# Substitutions in a minibinder against a putative metalloprotease

The target was a putative metalloprotease and putative rRNA maturation factor from Bacteria candidate phyla.

Target sequence: MIKVNLFVGSRYPVNRHKIKETVEKILIEHNISSAQVDVSIVGARKITTLNEKYLKHQGPTDVLSFPQHDKGQLEDVPMPEGEVVHLGDIVISFPEAVRMAKRFGKMVDQQICFYLEHALLHLLGYHHDDH

Starting binder: MKFRILHAFEVDVPPSEIKRVVDREIEKLRRYGEILSVSSKPAGDDTLLYIIELRGRRVDYRAHIYAEQLGENRFLVFVLLAEVQ

In silico complex, binder last:
Amino acid sequence: MIKVNLFVGSRYPVNRHKIKETVEKILIEHNISSAQVDVSIVGARKITTLNEKYLKHQGPTDVLSFPQHDKGQLEDVPMPEGEVVHLGDIVISFPEAVRMAKRFGKMVDQQICFYLEHALLHLLGYHHDDH
Amino acid sequence: MKFRILHAFEVDVPPSEIKRVVDREIEKLRRYGEILSVSSKPAGDDTLLYIIELRGRRVDYRAHIYAEQLGENRFLVFVLLAEVQ
């Protein structure tokens, strides 16, 4: 139903279950029961490279989100016929999550979930307005 | 395994000096127990990772020390600790 693909670089010790659960919770709260989201937990250099390469998007450099093309723009091209719509990609800097979690006296997984919520709302906001 | 953050800081040192910084953080871990092993692990181009196994009085611990290169002579260092079941 909701598919979360999670990549974790550098052996970062993340709570994979909590990440997936948080994404699912937020999507269900916004009446989305069938979607795919790709989440990558990366280092500081990797996220900086992605930010520079794909133009400046609004938001902090500690999290990036990349919306997928909407279905209408791809109608003439064969699309995955699965029951799942790909919303986009979320990239989170683990080092920044540690720094911010330390600053605010939180666990790292709590800070990662904060980034997930912010990024998911961004992925949903423009698509909700256009559809 | 539940990791908590023991230490997180930035340091201005060249790459040749970062191991000395990490070694100081490793020595601080002795407050948790006897160091059983220290190993470096592949962690990408700009990340140094050390994994430390510790024997404590009641439980064993595992620490991760990361040194993330932010610039030519600048690193973010953080130390994570978990109890081993």

All structures and effects on binding were computed predictions, not measurements.

## Round 1

Changing binder alanine 43 to tyrosine impaired predicted binding. Ala43, on strand 2, had rested against target Ser10 and made a backbone hydrogen bond to it. The variant could not be placed reliably, perhaps because so close an approach left no room for a ring.

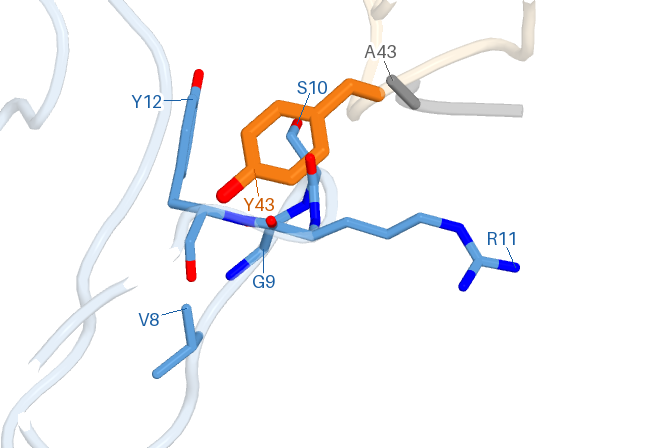
Alanine 43 to tyrosine overlaid on the incumbent's pose, with the old side chain gray, the new one orange, and target residues including Ser10 and Arg11 blue. The close-ups each come from a single predicted structure, whose polar contacts are dashed; the description keeps to bonds found in a majority of the models.

## Round 2

Glutamate 68 to phenylalanine was expected to leave the binder holding less tightly. On strand 4, Glu68 had hydrogen-bonded to target Tyr12 and leaned on target Pro95. A phenylalanine side chain cannot make that bond, which may explain why no dependable complex emerged.

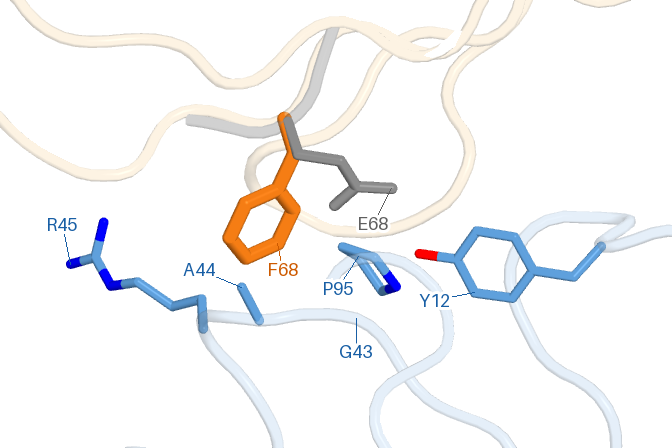
Glutamate 68 to phenylalanine on the incumbent's pose, near target Tyr12, Ala44 and Pro95.

## Round 3

The computed call for histidine 7 to tryptophan with glutamate 10 to aspartate was a loss. The original strand 1 residues had only grazed target Lys102 and Arg99, respectively, and the variant's placement was uncertain. Such faint contacts did not explain the result.

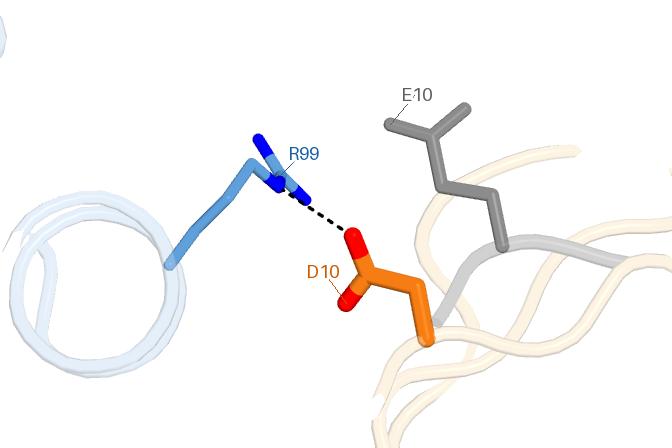
Glutamate 10 to aspartate beside target Arg99.

## Round 4

With histidine 64 to lysine and phenylalanine 78 to isoleucine, the modelled complex appeared less stable than the incumbent's. Phe78, on strand 5, had covered target Phe94, Pro95 and Val98, while His64, on strand 4, had brushed target Arg11 and Pro13. No clear binding mode remained. Either lost aromatic packing or a positive charge near the arginine could have been responsible.

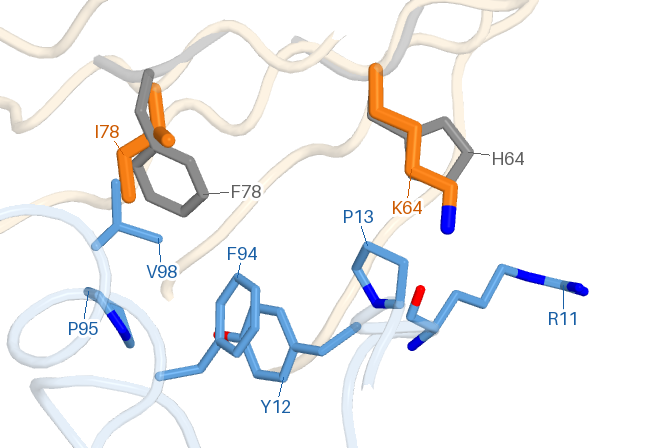
Histidine 64 to lysine and phenylalanine 78 to isoleucine on the incumbent's pose, with target Arg11, Pro13, Phe94, Pro95 and Val98.

## Round 5

Alanine 43 to leucine was predicted to leave the binder less able to bind. Alanine's fit against target Ser10 gave way to an uncertain pose. Together with the tyrosine result, this suggested that bulk was unwelcome here, whether aromatic or aliphatic.

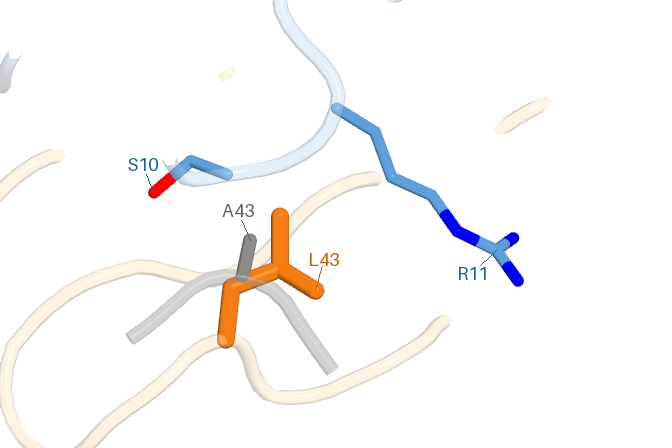
Alanine 43 to leucine beside target Ser10 and Arg11.

## Round 6

Leucine 6 to proline produced looser computed binding than the incumbent's. Leu6 had scarcely reached target Lys102, yet the variant had no settled placement. Proline lacks a backbone amide hydrogen and may have disrupted the pairing of strand 1.

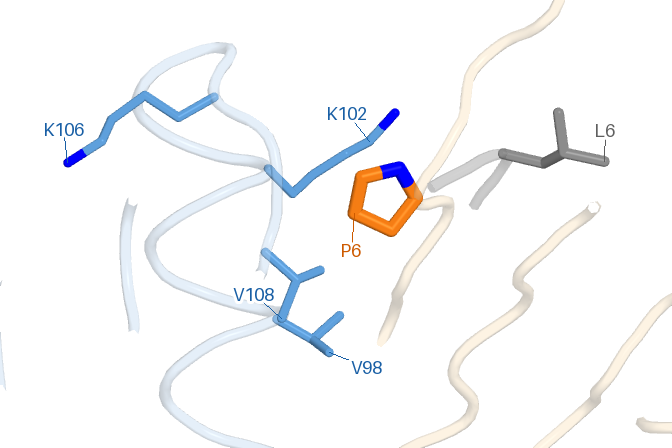
Leucine 6 to proline on the incumbent's pose, near target Val98 and Lys102.

## Round 7

Phenylalanine 3 to proline weakened predicted binding, so the starting design remained the incumbent. Phe3 had reached from a binder loop to target Pro13, whereas the variant's contacts could not be assigned. Proline may have been too short to reach, or may have reshaped the loop.

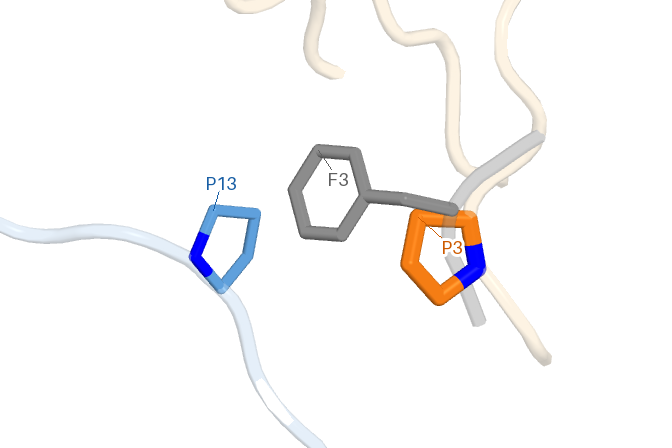
Phenylalanine 3 to proline on the incumbent's pose, beside target Pro13.

## Round 8

Alanine 8 to isoleucine with proline 42 to isoleucine was expected to make binding much tighter, and both were carried forward. On strand 1, Ala8 had hardly met target Val98, but Ile8 lay against Val98, Arg99 and Lys102. On strand 2, Pro42 had skimmed target Arg11, and Ile42 made no lasting contact. Binder Glu68 also traded its packing on target Pro95 for a hydrogen bond to the backbone of target Ala44.

Ile8 plausibly filled a gap against the target helix, while removing proline may have steadied strand 2. Neither substitution was tested alone.

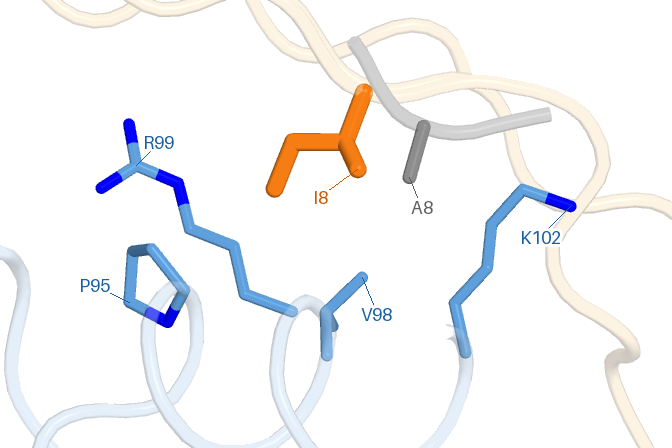
Alanine 8 to isoleucine among target Pro95, Val98, Arg99 and Lys102.

## Round 9

The computed call for phenylalanine 3 to tryptophan was a gain, and this variant became the incumbent. Both rings sat against target Pro13. The broader indole may have covered the proline better, although it found no new partner.

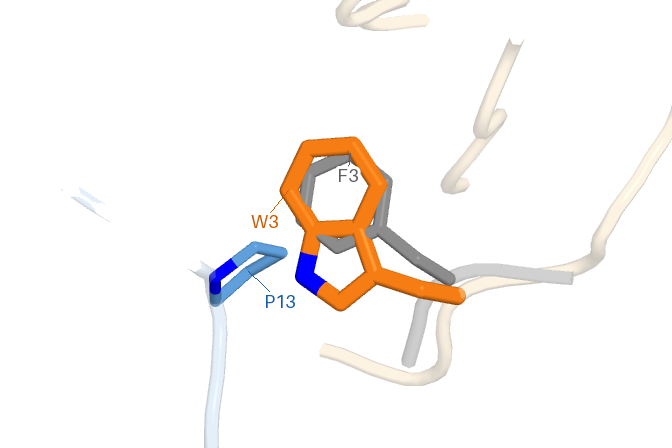
Phenylalanine 3 to tryptophan beside target Pro13.

## Round 10

Carrying glutamate 10 to glutamine and alanine 43 to glycine, the modelled complex appeared far less stable. In the incumbent, Glu10 formed a salt bridge with target Arg99, and Ala43 sat on target Ser10 with their backbones hydrogen-bonded. The variant lacked a trustworthy pose. Glutamine removed the charge, while glycine removed a methyl group and freed the backbone; either could have mattered.

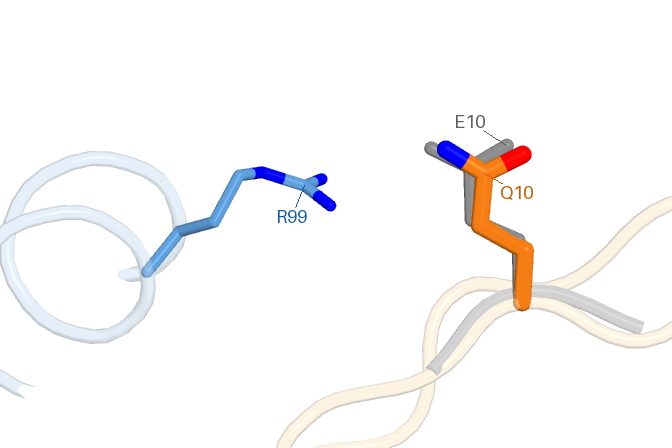
Glutamate 10 to glutamine on the incumbent's pose, beside target Arg99.

## Round 11

Leucine 76 to glutamate was predicted to leave the binder much less able to bind. Leu76, on strand 5, had rested on target Pro95. Glu76 instead formed a salt bridge with target Arg99, and binder Glu68 lost its bond to the backbone of target Ala44. The new charge pair apparently could not repay those losses.

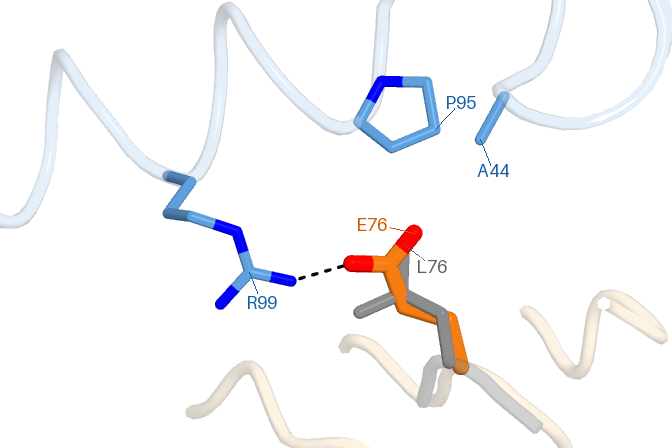
Leucine 76 to glutamate near target Ala44, Pro95 and Arg99.

## Round 12

Threonine 47 to serine with leucine 76 to tyrosine produced far looser computed binding. Thr47, on strand 3, had only lightly touched target Ser10 and Tyr12. Tyrosine may have fitted poorly where leucine met target Pro95, but with paired substitutions and an unresolved pose, the cause stayed open.

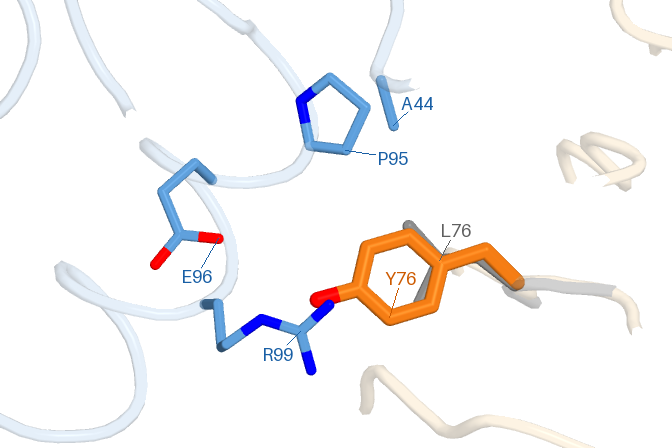
Leucine 76 to tyrosine on the incumbent's pose, near target Pro95 and Arg99.

## Round 13

Tyrosine 66 to phenylalanine with phenylalanine 78 to leucine greatly impaired predicted binding. Tyr66, on strand 4, had lain against target Tyr12 and hydrogen-bonded to the backbone of target Arg11, while Phe78 had covered target Phe94, Pro95 and Val98. No convincing arrangement remained, possibly for want of the hydroxyl at 66, the ring at 78, or both.

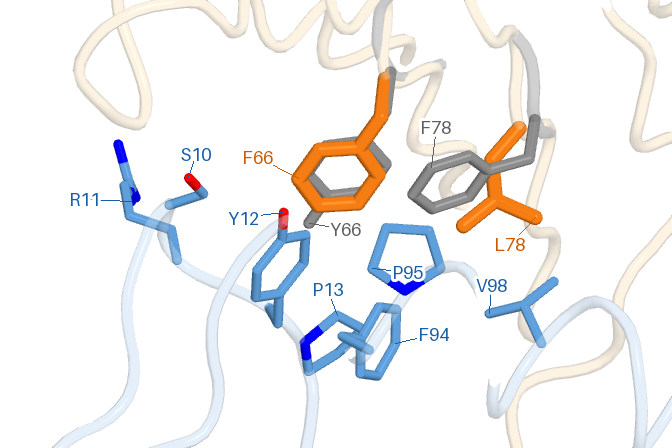
Tyrosine 66 to phenylalanine and phenylalanine 78 to leucine on the incumbent's pose, with target Arg11, Tyr12, Phe94, Pro95 and Val98.

## Round 14

Glutamate 68 to arginine was expected to leave the binder holding far less tightly. Glu68 had hydrogen-bonded to target Tyr12 and the backbone of target Ala44; the variant could not be positioned with confidence. Like phenylalanine, arginine has no side-chain acceptor, so both results pointed to a need for one.

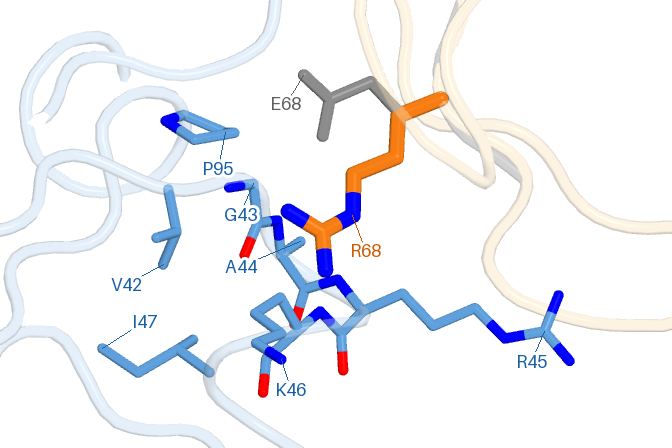
Glutamate 68 to arginine on the incumbent's pose, near target Ala44, Arg45 and Pro95.

## Round 15

The computed call for isoleucine 8 to tryptophan was a loss. Trp8 kept the packing on target Val98 and Arg99 and added a hydrogen bond to the backbone of target Pro95, but binder Glu10 lost its salt bridge to Arg99. The large ring may have fitted this helix face less comfortably than isoleucine.

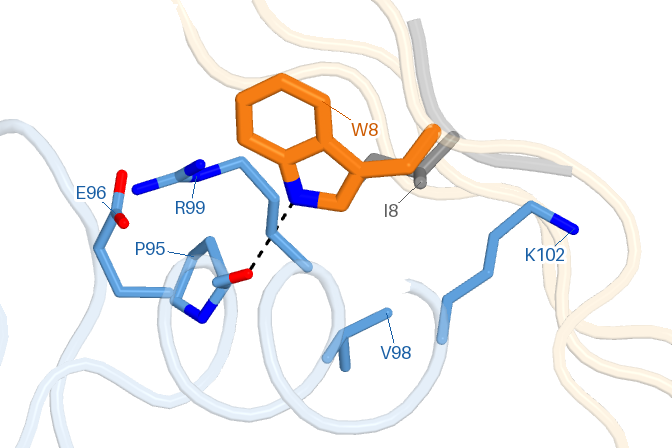
Isoleucine 8 to tryptophan among target Pro95, Val98 and Arg99.

## Round 16

With histidine 64 to tryptophan, the modelled complex appeared much less stable than the incumbent's. His64 had grazed target Arg11 and Pro13, whereas Trp64 held no consistent contact. Binder Trp3 gained packing on target Phe94 and Val108 and a hydrogen bond to the Pro13 backbone, so the contacts did not account for the drop.

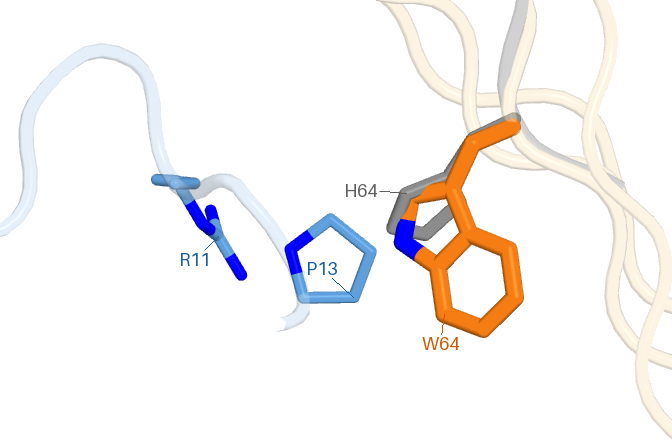
Histidine 64 to tryptophan near target Arg11 and Pro13.

## Round 17

Leucine 80 to isoleucine was predicted to leave the binder far less able to bind. Leu80, on strand 5, had spanned target Pro13 and Phe94, but Ile80 reached only Pro13. Since these side chains are isomers, shape seemed to matter: branching nearer the backbone probably cost the reach to Phe94.

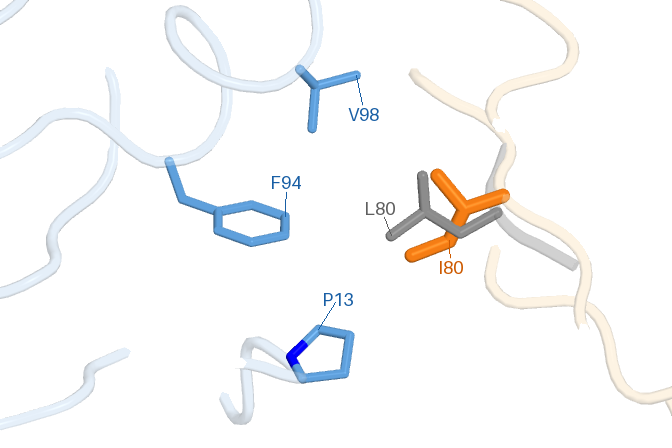
Leucine 80 to isoleucine near target Pro13, Phe94 and Val98.

## Round 18

Tryptophan 3 to tyrosine with leucine 76 to aspartate produced much looser computed binding. The original residues had rested on target Pro13 and Pro95, respectively, and the variant's pose was unreliable. An acid at 76 echoed round 11, although the smaller ring at 3 may also have contributed.

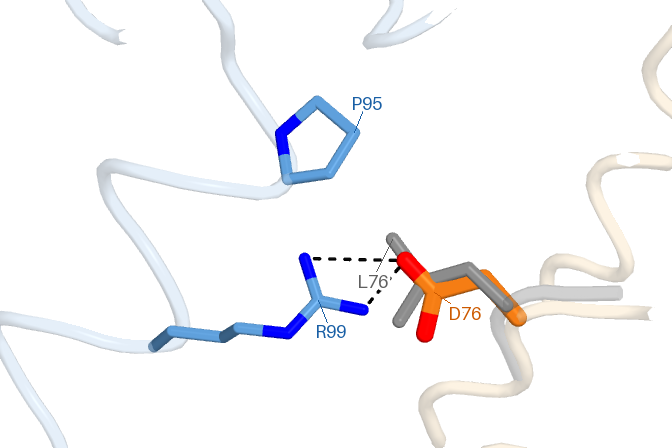
Leucine 76 to aspartate near target Pro95 and Arg99.

## Round 19

Isoleucine 5 to alanine greatly improved predicted binding and was kept. On strand 1, Ile5 had touched target Val98, Ala101, Lys102 and Val108, with a backbone hydrogen bond to Lys102. Ala5 retained only the packing on Val98 and Lys102.

Elsewhere in the binder, Trp3 gained a backbone-to-backbone hydrogen bond with target Val108, Ile8 reached target Pro95, and Ala43 met target Arg11, while Glu10 lost its salt bridge to target Arg99. The smaller side chain may have let the whole sheet seat better.

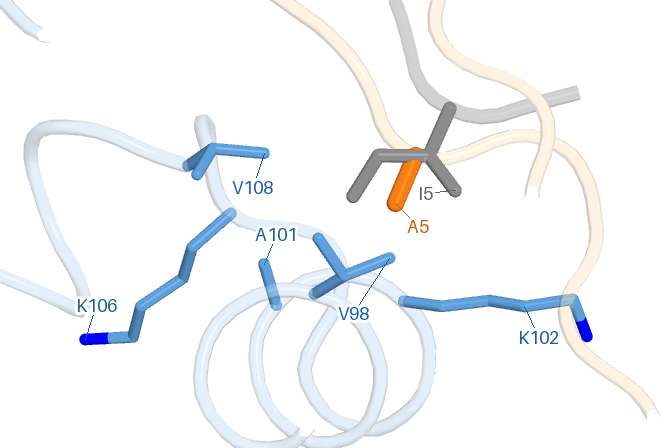
Isoleucine 5 to alanine among target Val98, Ala101, Lys102 and Val108.

## The final design and what the target favored

The best design came from round 19 and was predicted to bind far better than the start. It carried phenylalanine 3 to tryptophan, isoleucine 5 to alanine, alanine 8 to isoleucine and proline 42 to isoleucine.

Final binder: MKWRALHIFEVDVPPSEIKRVVDREIEKLRRYGEILSVSSKIAGDDTLLYIIELRGRRVDYRAHIYAEQLGENRFLVFVLLAEVQ

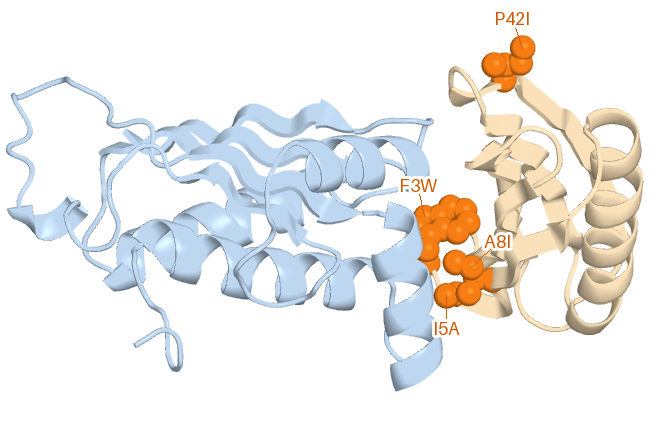
The final complex, with the target pale blue, the binder pale orange and side chains differing from the start as orange spheres.

The predictions favored a closely fitted nonpolar face over target Pro13, Phe94, Pro95 and Val98. On the binder, that meant a broad aromatic at 3, a small residue at 5, a medium aliphatic at 8 (introduced alongside Ile42), and leucines at 76 and 80. At the target loop from Ser10 to Tyr12, they favored a small side chain at binder position 43 and a hydrogen-bond acceptor at 68. Binder Tyr66 and Phe78 also carried the interface, though they were only changed in paired substitutions.

The predictions argued against bulk at binder position 43, tryptophan at 8 or 64, proline at 3 or 6, an acid at 76, and isoleucine at 80. Overall fit appeared to count for more than an added hydrogen bond or salt bridge.